Side-chain replacements in an antibody Fv modeled against an ArsR/SmtB family transcription factor

The target is an ArsR/SmtB family transcription factor from Candidatus Mycobacterium methanotrophicum.

Target sequence: MVFGALANPTRRDILDMLLGGERTVVALAERFDMARANVSEHLKVLRDCGLVAEDKHGRFRYYRVNLGPLQEISAWLTPHERYWRGRLTALGEVLDNISEQKETPS

Starting Fv, with VH and VL each numbered sequentially: VH: EVQLLESGPELVRLGASVKVSCKASGYTLTNSDMYWVKQSHGKSLEWIGYIDTDDDDTSYNQKFKGKATLTVDKSSSTAFMHLNSLTSEDSAVYYCARDPYEDEPEQDEFYWGQGTSVTVSS VL: DIVMTQAAPSVPVTPGESVSISCRSSKSLEPIFGLTYLYWFLQRPGQSPQLLIYRVSKRLSGVPDRFSGSGSGTAFTLRISKVEAEDVGVYYCMQETGDSATFGGGTKLDVK

A model of the two together, with the target as the first chain:
Amino acid sequence: MVFGALANPTRRDILDMLLGGERTVVALAERFDMARANVSEHLKVLRDCGLVAEDKHGRFRYYRVNLGPLQEISAWLTPHERYWRGRLTALGEVLDNISEQKETPS
Amino acid sequence: EVQLLESGPELVRLGASVKVSCKASGYTLTNSDMYWVKQSHGKSLEWIGYIDTDDDDTSYNQKFKGKATLTVDKSSSTAFMHLNSLTSEDSAVYYCARDPYEDEPEQDEFYWGQGTSVTVSS
Amino acid sequence: DIVMTQAAPSVPVTPGESVSISCRSSKSLEPIFGLTYLYWFLQRPGQSPQLLIYRVSKRLSGVPDRFSGSGSGTAFTLRISKVEAEDVGVYYCMQETGDSATFGGGTKLDVK
């Protein structure tokens, strides 16, 4: 449920920070001024869908982004981006044609 | 309330072994690591090692590798430290100490047991 | 290994005065996943150590605000303003890296 996980803006902000480097829950909680329990819940959602991984360095548990699922999302979106770009271009042409054919709104 | 109750004083012979226990209460044992620390009389504190109480992963100070072995019995919420081949240099007070995981909510506290005196006699 | 040094083994103090206890590391304590793990403990006579300060400057709940920690890199300080009689004991700094920890040698606060 990667898209459901990404629908929450807080989880997107957490991912953005983790793209800049690995962090513990405490470091994320301090950065976002959130209770650690709330951060842990967001991290669980991100981990369960494969967007982040938990690992250890001694007693420290830290989180990092899994690039594979993000690359798969990007690969899926790239064809759809060309589709959306094409539709936006076509819409622009329609709007230009309306302006040329109908100068005065009635 | 968090409490760490260590086993009582030990008088042991040179070359023998001893097992110190540390019973945890007032929290979920698997939500934190357990440190073990040695304090010889009149000296500073020395870290012996830690055990991750969830997956039993351990890390030891190089000085104590082969001397100390750390284990956990989750069913009794008790951590153990086993010291082998005791010498007079092993006579000390031994503490267990709780170090919560970074991601454990509401737990910013580092708690110490009351200490276990181990005296090695010749 | 990181050696933690508390140069003063004892500091005499008169109640009501302020004191600073120094702790130095043999290497810069670089942040680990964004945080620096430097602690201060108090061990009163006949007792186990107790936590005062964690992550350089964070005061544990219930610790009086006359205790404050500061520092970075290789130099760290515990400041005690308006020392009280109950503050007697040995103060230890400690650092950890997640898979190891080291303590300073301790500084005894010797109240007059």
């Amino acid at each position: 449920m990667v898209f459901g996980a990404l629908a929450n803006p807080t989880r997107r902000d957490i991912l953005d920070m983790l793209l800049g480097g690995e962090r513990t829950v405490v470091a994320l909680a301090e950065r976002f001024d959130m209770a650690r329990a709330n951060v842990s819940e967001h991290l669980k959602v991100l981990r369960d869908c494969g967007l982040v991984a938990e690992d250890k360095h001694g007693r420290f548990r830290y989180y990092r982004v899994n690039l594979g699922p993000l690359q798969e999302i990007s690969a899926w979106l790239t064809p759809h981006e060309r589709y959306w770009r094409g539709r936006l271009t076509a819409l622009g042409e329609v709007l230009d044609n309306i302006s040329e054919q109908k100068e005065t709104p009635s | 309330e968090v409490q760490l109750l260590e086993s009582g004083p030990e008088l042991v012979r040179l070359g023998a072994s001893v097992k110190v226990s540390c019973k945890a209460s007032g929290y979920t044992l698997t939500n934190s690591d357990m440190y073990w620390v040695k304090q010889s009389h009149g000296k500073s504190l020395e870290w012996i090692g830690y055990i991750d109480t969830d997956d039993d992963d351990t890390s030891y100070n190089q000085k104590f590798k082969g001397k100390a072995t750390l284990t956990v019995d989750k069913s009794s919420s008790t951590a153990f430290m086993h010291l082998n081949s005791l010498t007079s240099e092993d006579s000390a007070v031994y503490y267990c100490a709780r170090d919560p995981y970074e991601d454990e909510p509401e737990q910013d506290e580092f708690y110490w047991g009351q200490g276990t005196s181990v005296t090695v006699s010749s | 290994d990181i050696v933690m040094t508390q140069a003063a083994p004892s500091v005499p103090v008169t109640p009501g005065e302020s004191v600073s206890i120094s702790c130095r590391s043999s290497k810069s304590l670089e942040p680990i996943f964004g945080l620096t793990y430097l602690y201060w403990f108090l061990q009163r006579p006949g007792q186990s150590p107790q936590l005062l300060i964690y992550r350089v400057s964070k005061r544990l709940s219930g610790v009086p605000d006359r205790f404050s920690g500061s520092g970075s890199g290789t130099a760290f300080t515990l400041r005690i303003s308006k020392v009280e009689a109950e503050d007697v004991g040995v103060y230890y700094c400690m650092q950890e890296t997640g898979d190891s920890a080291t303590f300073g040698g301790g500084t005894k606060l010797d109240v007059k």

All structures and effects on binding described here are computed, and none has been tested by experiment.

Taken alone, VL F33->Y is predicted to bind the target about as tightly as the reference, the best design so far and here the starting Fv. Both rings lie against target E22, R23, T24, H57, F60 and Y62. The tyrosine adds hydrogen bonds to target H57 and, backbone to backbone, T24, while VL T97 loses its backbone bond to H57. These changes may offset each other, and F33 stays.

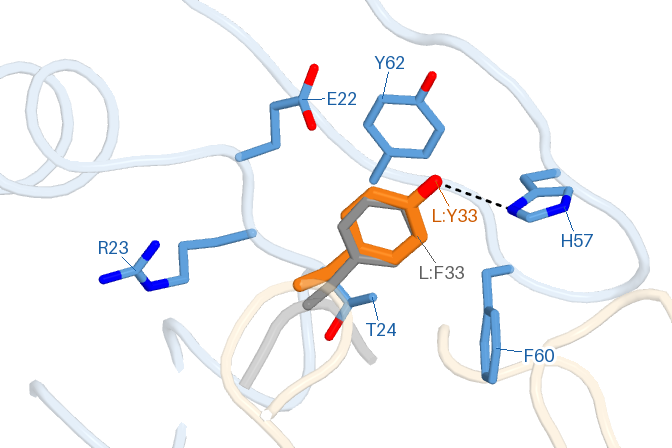
VL F33->Y with target E22, R23, T24, H57, F60 and Y62, showing the old side chain in gray, the new one in orange and target residues in blue. In every panel, a dashed line is a polar contact in that particular model; the description keeps to bonds found in a majority of the models.

Next to the reference, the mutant with VH D99->N and VL E30->T is predicted to bind about equally well. In CDR-H3, the amide still touches target R59 and trades the salt bridge for a hydrogen bond, suggesting that the charge is dispensable here. Neither residue at VL 30 makes steady contact with the target. The reference is unchanged.

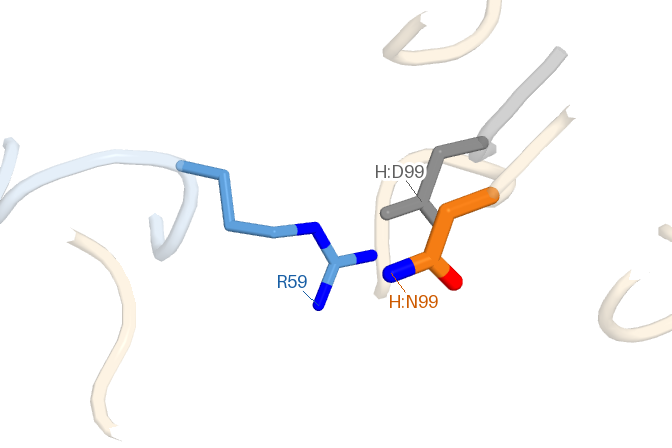
VH D99->N with target R59.

For VL T97->V versus the reference, predicted binding is weaker. T97 in CDR-L3 hydrogen-bonds through its backbone to target H57, and the mutant cannot be placed reliably on the target. Valine has nearly the same shape but no hydroxyl, so the loop may need a polar side chain here, although the contacts do not show why. T97 is kept.

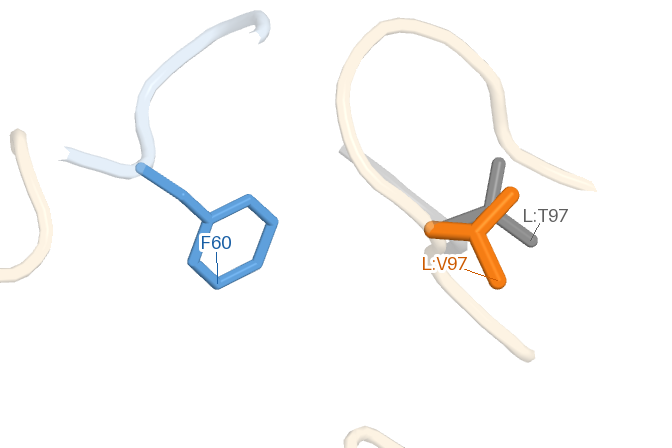
VL T97->V with target F60.

Swapping in VH Y101->R and VH D108->P is expected to leave binding about the same. Residue 101 still rests on target R61, now with like charges close together, and the proline gives up the salt bridge to target R36. New contacts between VH Y50 and target R59 may compensate. Neither replacement is adopted.

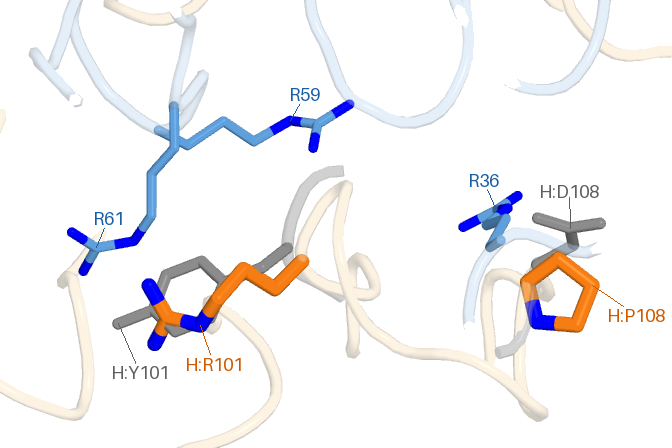
VH Y101->R and VH D108->P with target R36, R59 and R61.

With VL F33->L and VL G98->E together, the Fv is predicted to bind the target less tightly than the reference. No dependable binding mode emerges. Leucine removes the ring from a broad target patch, and glutamate adds a side chain where the glycine backbone bonds to that of target R59. Either could be responsible, and both are dropped.

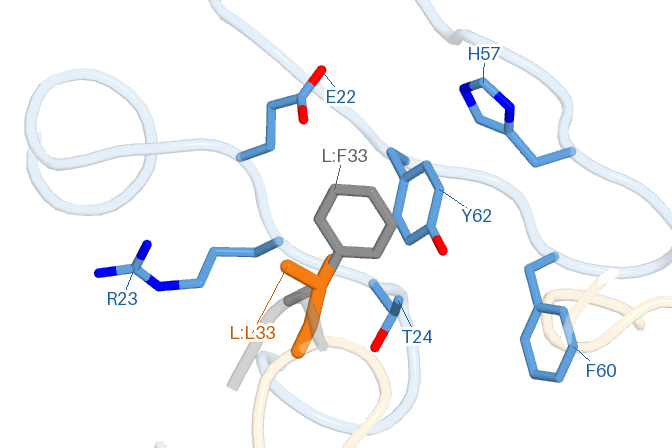
VL F33->L with target E22, R23, T24, H57, F60 and Y62.

Compared with the reference, the mutant with VL R55->Y and VL T97->L is predicted to bind worse. Its position on the target is uncertain. Tyrosine cannot reproduce the salt bridge from R55 in CDR-L2 to target E30, but another nonpolar residue at VL 97 could explain the result by itself. The reference stands.

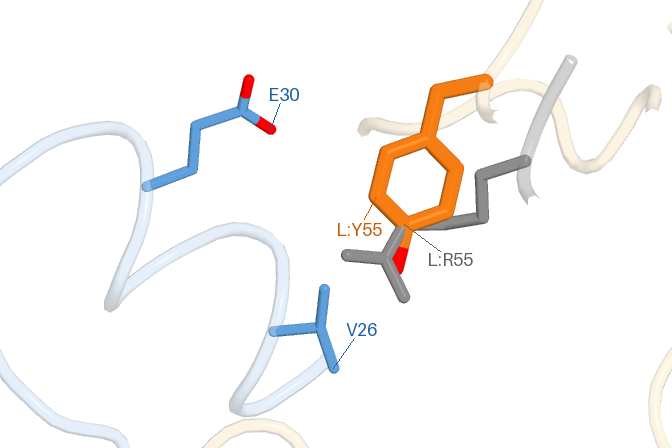
VL R55->Y with target V26 and E30.

For VL R55->T with VL D99->R, computed binding is weaker than for the reference. Again the complex is poorly defined. Threonine removes the charge that pairs with target E30, while arginine replaces an acid that grazes target H57 and G58, in a basic stretch that may repel it. The two effects cannot be separated, and neither replacement is kept.

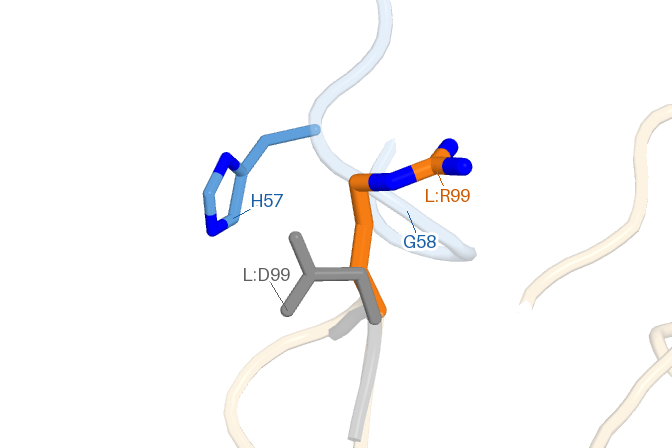
VL D99->R with target H57 and G58, the mutant laid onto the earlier design's pose.

Introducing VH Y35->Q is expected to make the Fv a stronger binder. The tyrosine in CDR-H1 presses on target R59, whereas glutamine only brushes it. R59 gains a salt bridge with VH D33 and contacts with VH Y50, while losing both its hydrogen bond to VL Y39 and its packing against VL E96. The smaller side chain may let the arginine settle more favorably. This mutant becomes the reference.

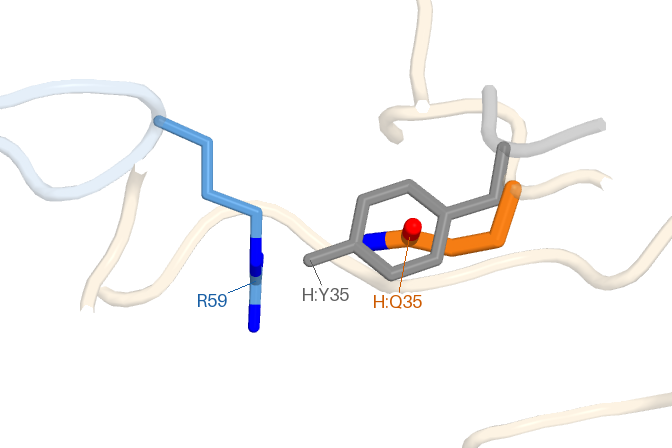
VH Y35->Q with target R59.

On its own, VL F33->W is expected to bind less tightly than the new reference. The modeling yields no trustworthy placement. Since phenylalanine and tyrosine both fit the patch around target T24, H57 and F60, the larger indole may be too bulky for it. F33 is retained.

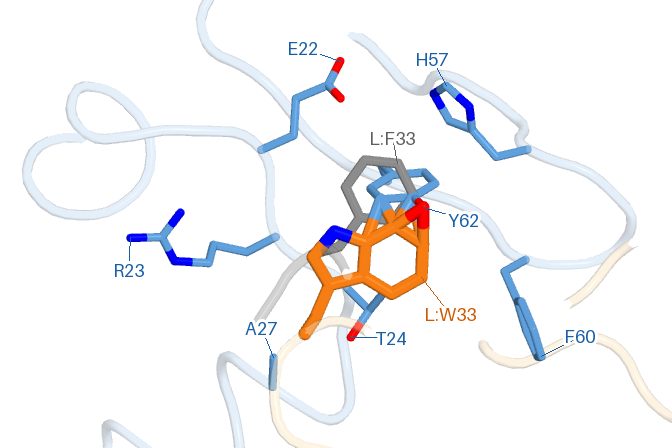
VL F33->W with target E22, R23, T24, A27, H57, F60 and Y62.

Next to the reference, the mutant with VH D99->T and VH Q107->D is predicted to bind better. Threonine gives up the salt bridge and packing with target R59, and residue 107 only skims target R36 before and after. The contacts do not explain the gain, though an acid near R36 or an altered CDR-H3 shape could contribute. Both replacements enter the reference.

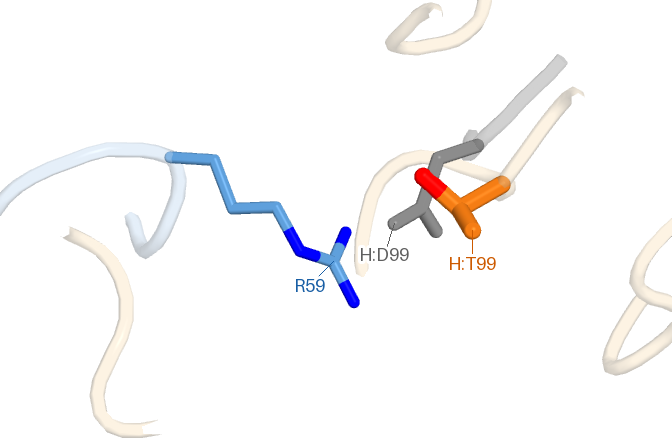
VH D99->T with target R59.

For VL G34->D with VL L35->Y versus the reference, modeled binding is weaker. The tyrosine preserves leucine's contacts with target V26 and A27 and adds a hydrogen bond to target E30, while the aspartate makes little contact. However, VL F33 loses target R23 and VH Y50 loses target G58. Added bulk in CDR-L1 may shift the Fv, and the pair is discarded.

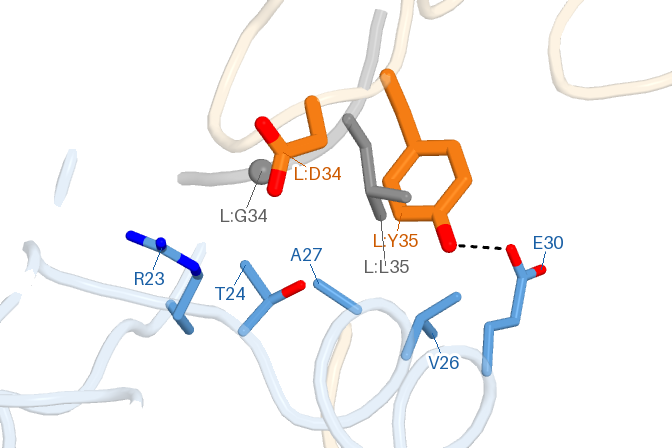
VL L35->Y and VL G34->D with target R23, T24, V26, A27 and E30.

Swapping in VH D33->R is expected to leave a much weaker binder. The salt bridge with target R59 becomes a close approach of two positive charges. CDR-H3 gains contacts with R59, but VH Y50 loses its hydrogen bonds to the backbone of target G58 and R59. Repulsion is the likely cause, and D33 stays.

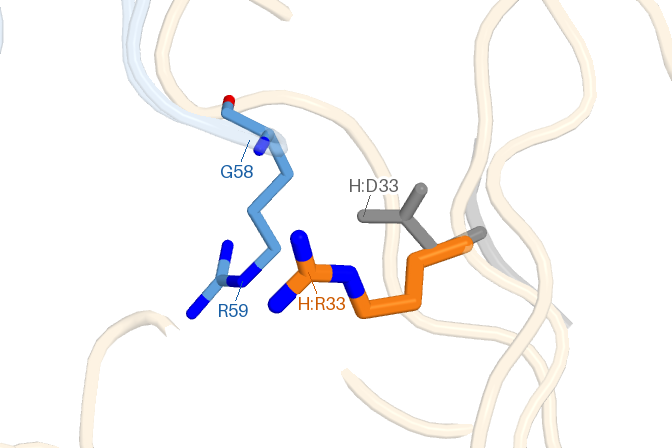
VH D33->R with target G58 and R59, the old binder laid onto the new pose.

With VH Q35->Y and VH Y50->Q in combination, the Fv is predicted to bind more tightly than the reference. The restored Y35 has no steady target contact, and Q50 in CDR-H2 gives up the tyrosine's packing and hydrogen bonds at target G58 and R59. R59 now forms a salt bridge with VH E102 in place of VH D33 and rests on VH T99, while the VH Y101 backbone bonds to target R36. Closer engagement of CDR-H3 may account for the gain, and this mutant becomes the reference.

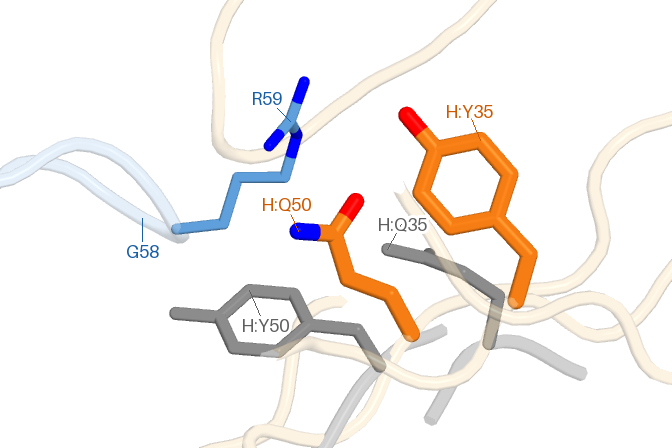
VH Y50->Q and VH Q35->Y with target G58 and R59.

Relative to this reference, the mutant with VH N31->G and VH T99->I is predicted to bind far worse. Residue 31 has no steady target contact in either form, and isoleucine touches target R59 as threonine does. Yet VH Y101 and VH E106 both lose their hydrogen bonds to target R36, suggesting that CDR-H3 has moved. Both replacements are set aside.

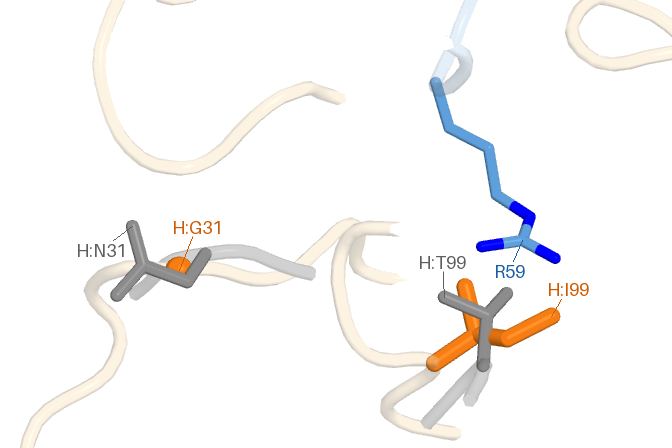
VH T99->I and VH N31->G with target R59.

For VH T99->L alone, computed binding is much weaker than for the reference. Leucine also lies against target R59, but VH E102 leaves its salt bridge with R59 for target T24, and VH Y101 and E104 lose their contacts with target R36 and A37, respectively. As with isoleucine, a larger nonpolar side chain appears to disturb the loop. T99 is kept.

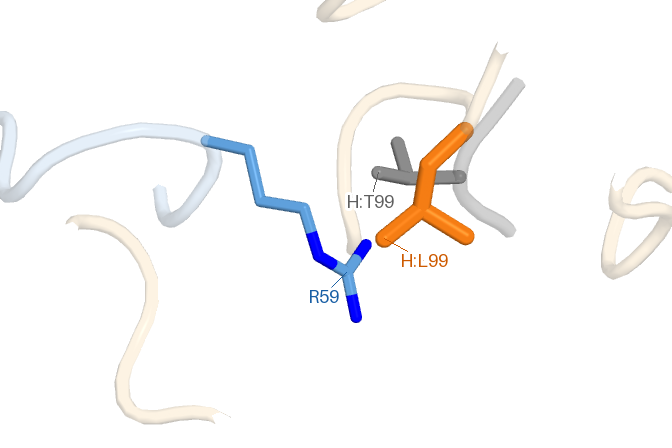
VH T99->L with target R59.

Introducing VH T99->D and VH E102->P is expected to give a far weaker binder. Aspartate regains its salt bridge to target R59, while proline touches target R59 and F60 but cannot keep the glutamate's salt bridge. The VH Y101 bond to target R36 also disappears. Moving the charge or stiffening the loop could be responsible, and the reference is unchanged.

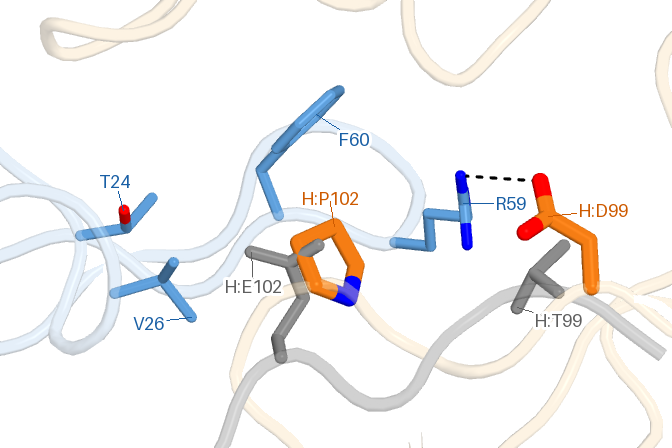
VH E102->P and VH T99->D with target T24, V26, R59 and F60.

With VH E106->D and VL Y37->F taken together, the Fv is predicted to bind much less tightly than the reference. The shorter acid loses its packing and hydrogen bond with target R36, whereas phenylalanine keeps the tyrosine's contact with target F60. VH Y101, E102 and E104 also lose their links to target R36, R59 and A37, respectively. Lost reach is a plausible cause, but the missing hydroxyl may matter too. Neither replacement is adopted.

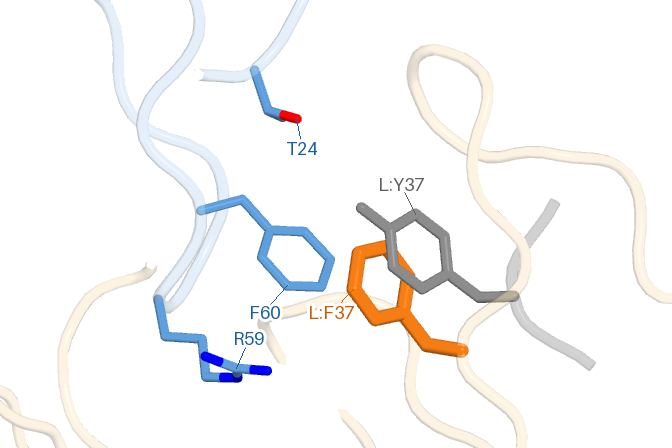
VL Y37->F with target T24, R59 and F60.

Next to the reference, the VL F33->L mutant is predicted to bind far worse. F33 covers its broad patch and shares a backbone hydrogen bond with target T24, whereas the leucine mutant finds no convincing orientation. With the replacement now isolated, hydrophobicity alone seems insufficient, and a flat ring is probably needed. F33 remains.

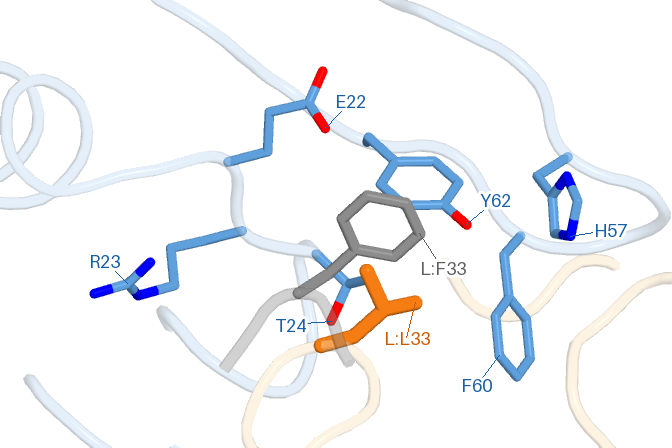
VL F33->L with target E22, R23, T24, H57, F60 and Y62.

The best design overall carries VH Y50->Q, VH D99->T and VH Q107->D, with VH 35 back to tyrosine. It is predicted to bind far better than the starting Fv, with moderate confidence in the modeled interface.

Final Fv: VH: EVQLLESGPELVRLGASVKVSCKASGYTLTNSDMYWVKQSHGKSLEWIGQIDTDDDDTSYNQKFKGKATLTVDKSSSTAFMHLNSLTSEDSAVYYCARTPYEDEPEDDEFYWGQGTSVTVSS VL: DIVMTQAAPSVPVTPGESVSISCRSSKSLEPIFGLTYLYWFLQRPGQSPQLLIYRVSKRLSGVPDRFSGSGSGTAFTLRISKVEAEDVGVYYCMQETGDSATFGGGTKLDVK

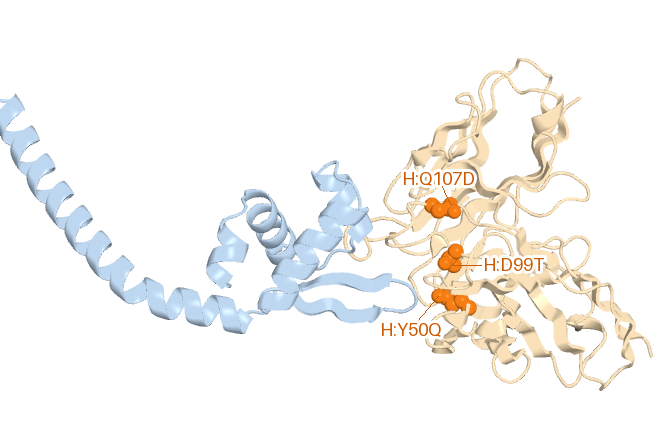
The whole final complex, with the target in pale blue, the binder in pale orange and side chains that differ from the start as orange spheres.

The predictions favor an acidic binder surface facing the target's basic residues. Target R59 is central, forming salt bridges with VH E102 and VL E96, hydrogen-bonding to VL Y39 and the backbones of VH P100 and VL G98, and resting on VH D33 and T99. Around it, the models prefer a small polar residue at VH 99, and glutamine at one of VH 35 and VH 50 over tyrosine at both. Target R36 is held by VH E106, D108 and the Y101 backbone. Target K56 pairs with VH D52, D55 and D57, although these positions are not varied.

On the VL side, the predictions favor phenylalanine or tyrosine at 33, threonine at 97 and, on the evidence of double mutants only, glycine at 34 and 98, leucine at 35 and arginine at 55 opposite target E30. They disfavor a positive charge at VH 33, leucine or isoleucine at VH 99, leucine or tryptophan at VL 33, nonpolar residues at VL 97, and changes that draw CDR-H3 away from target R36 and R59.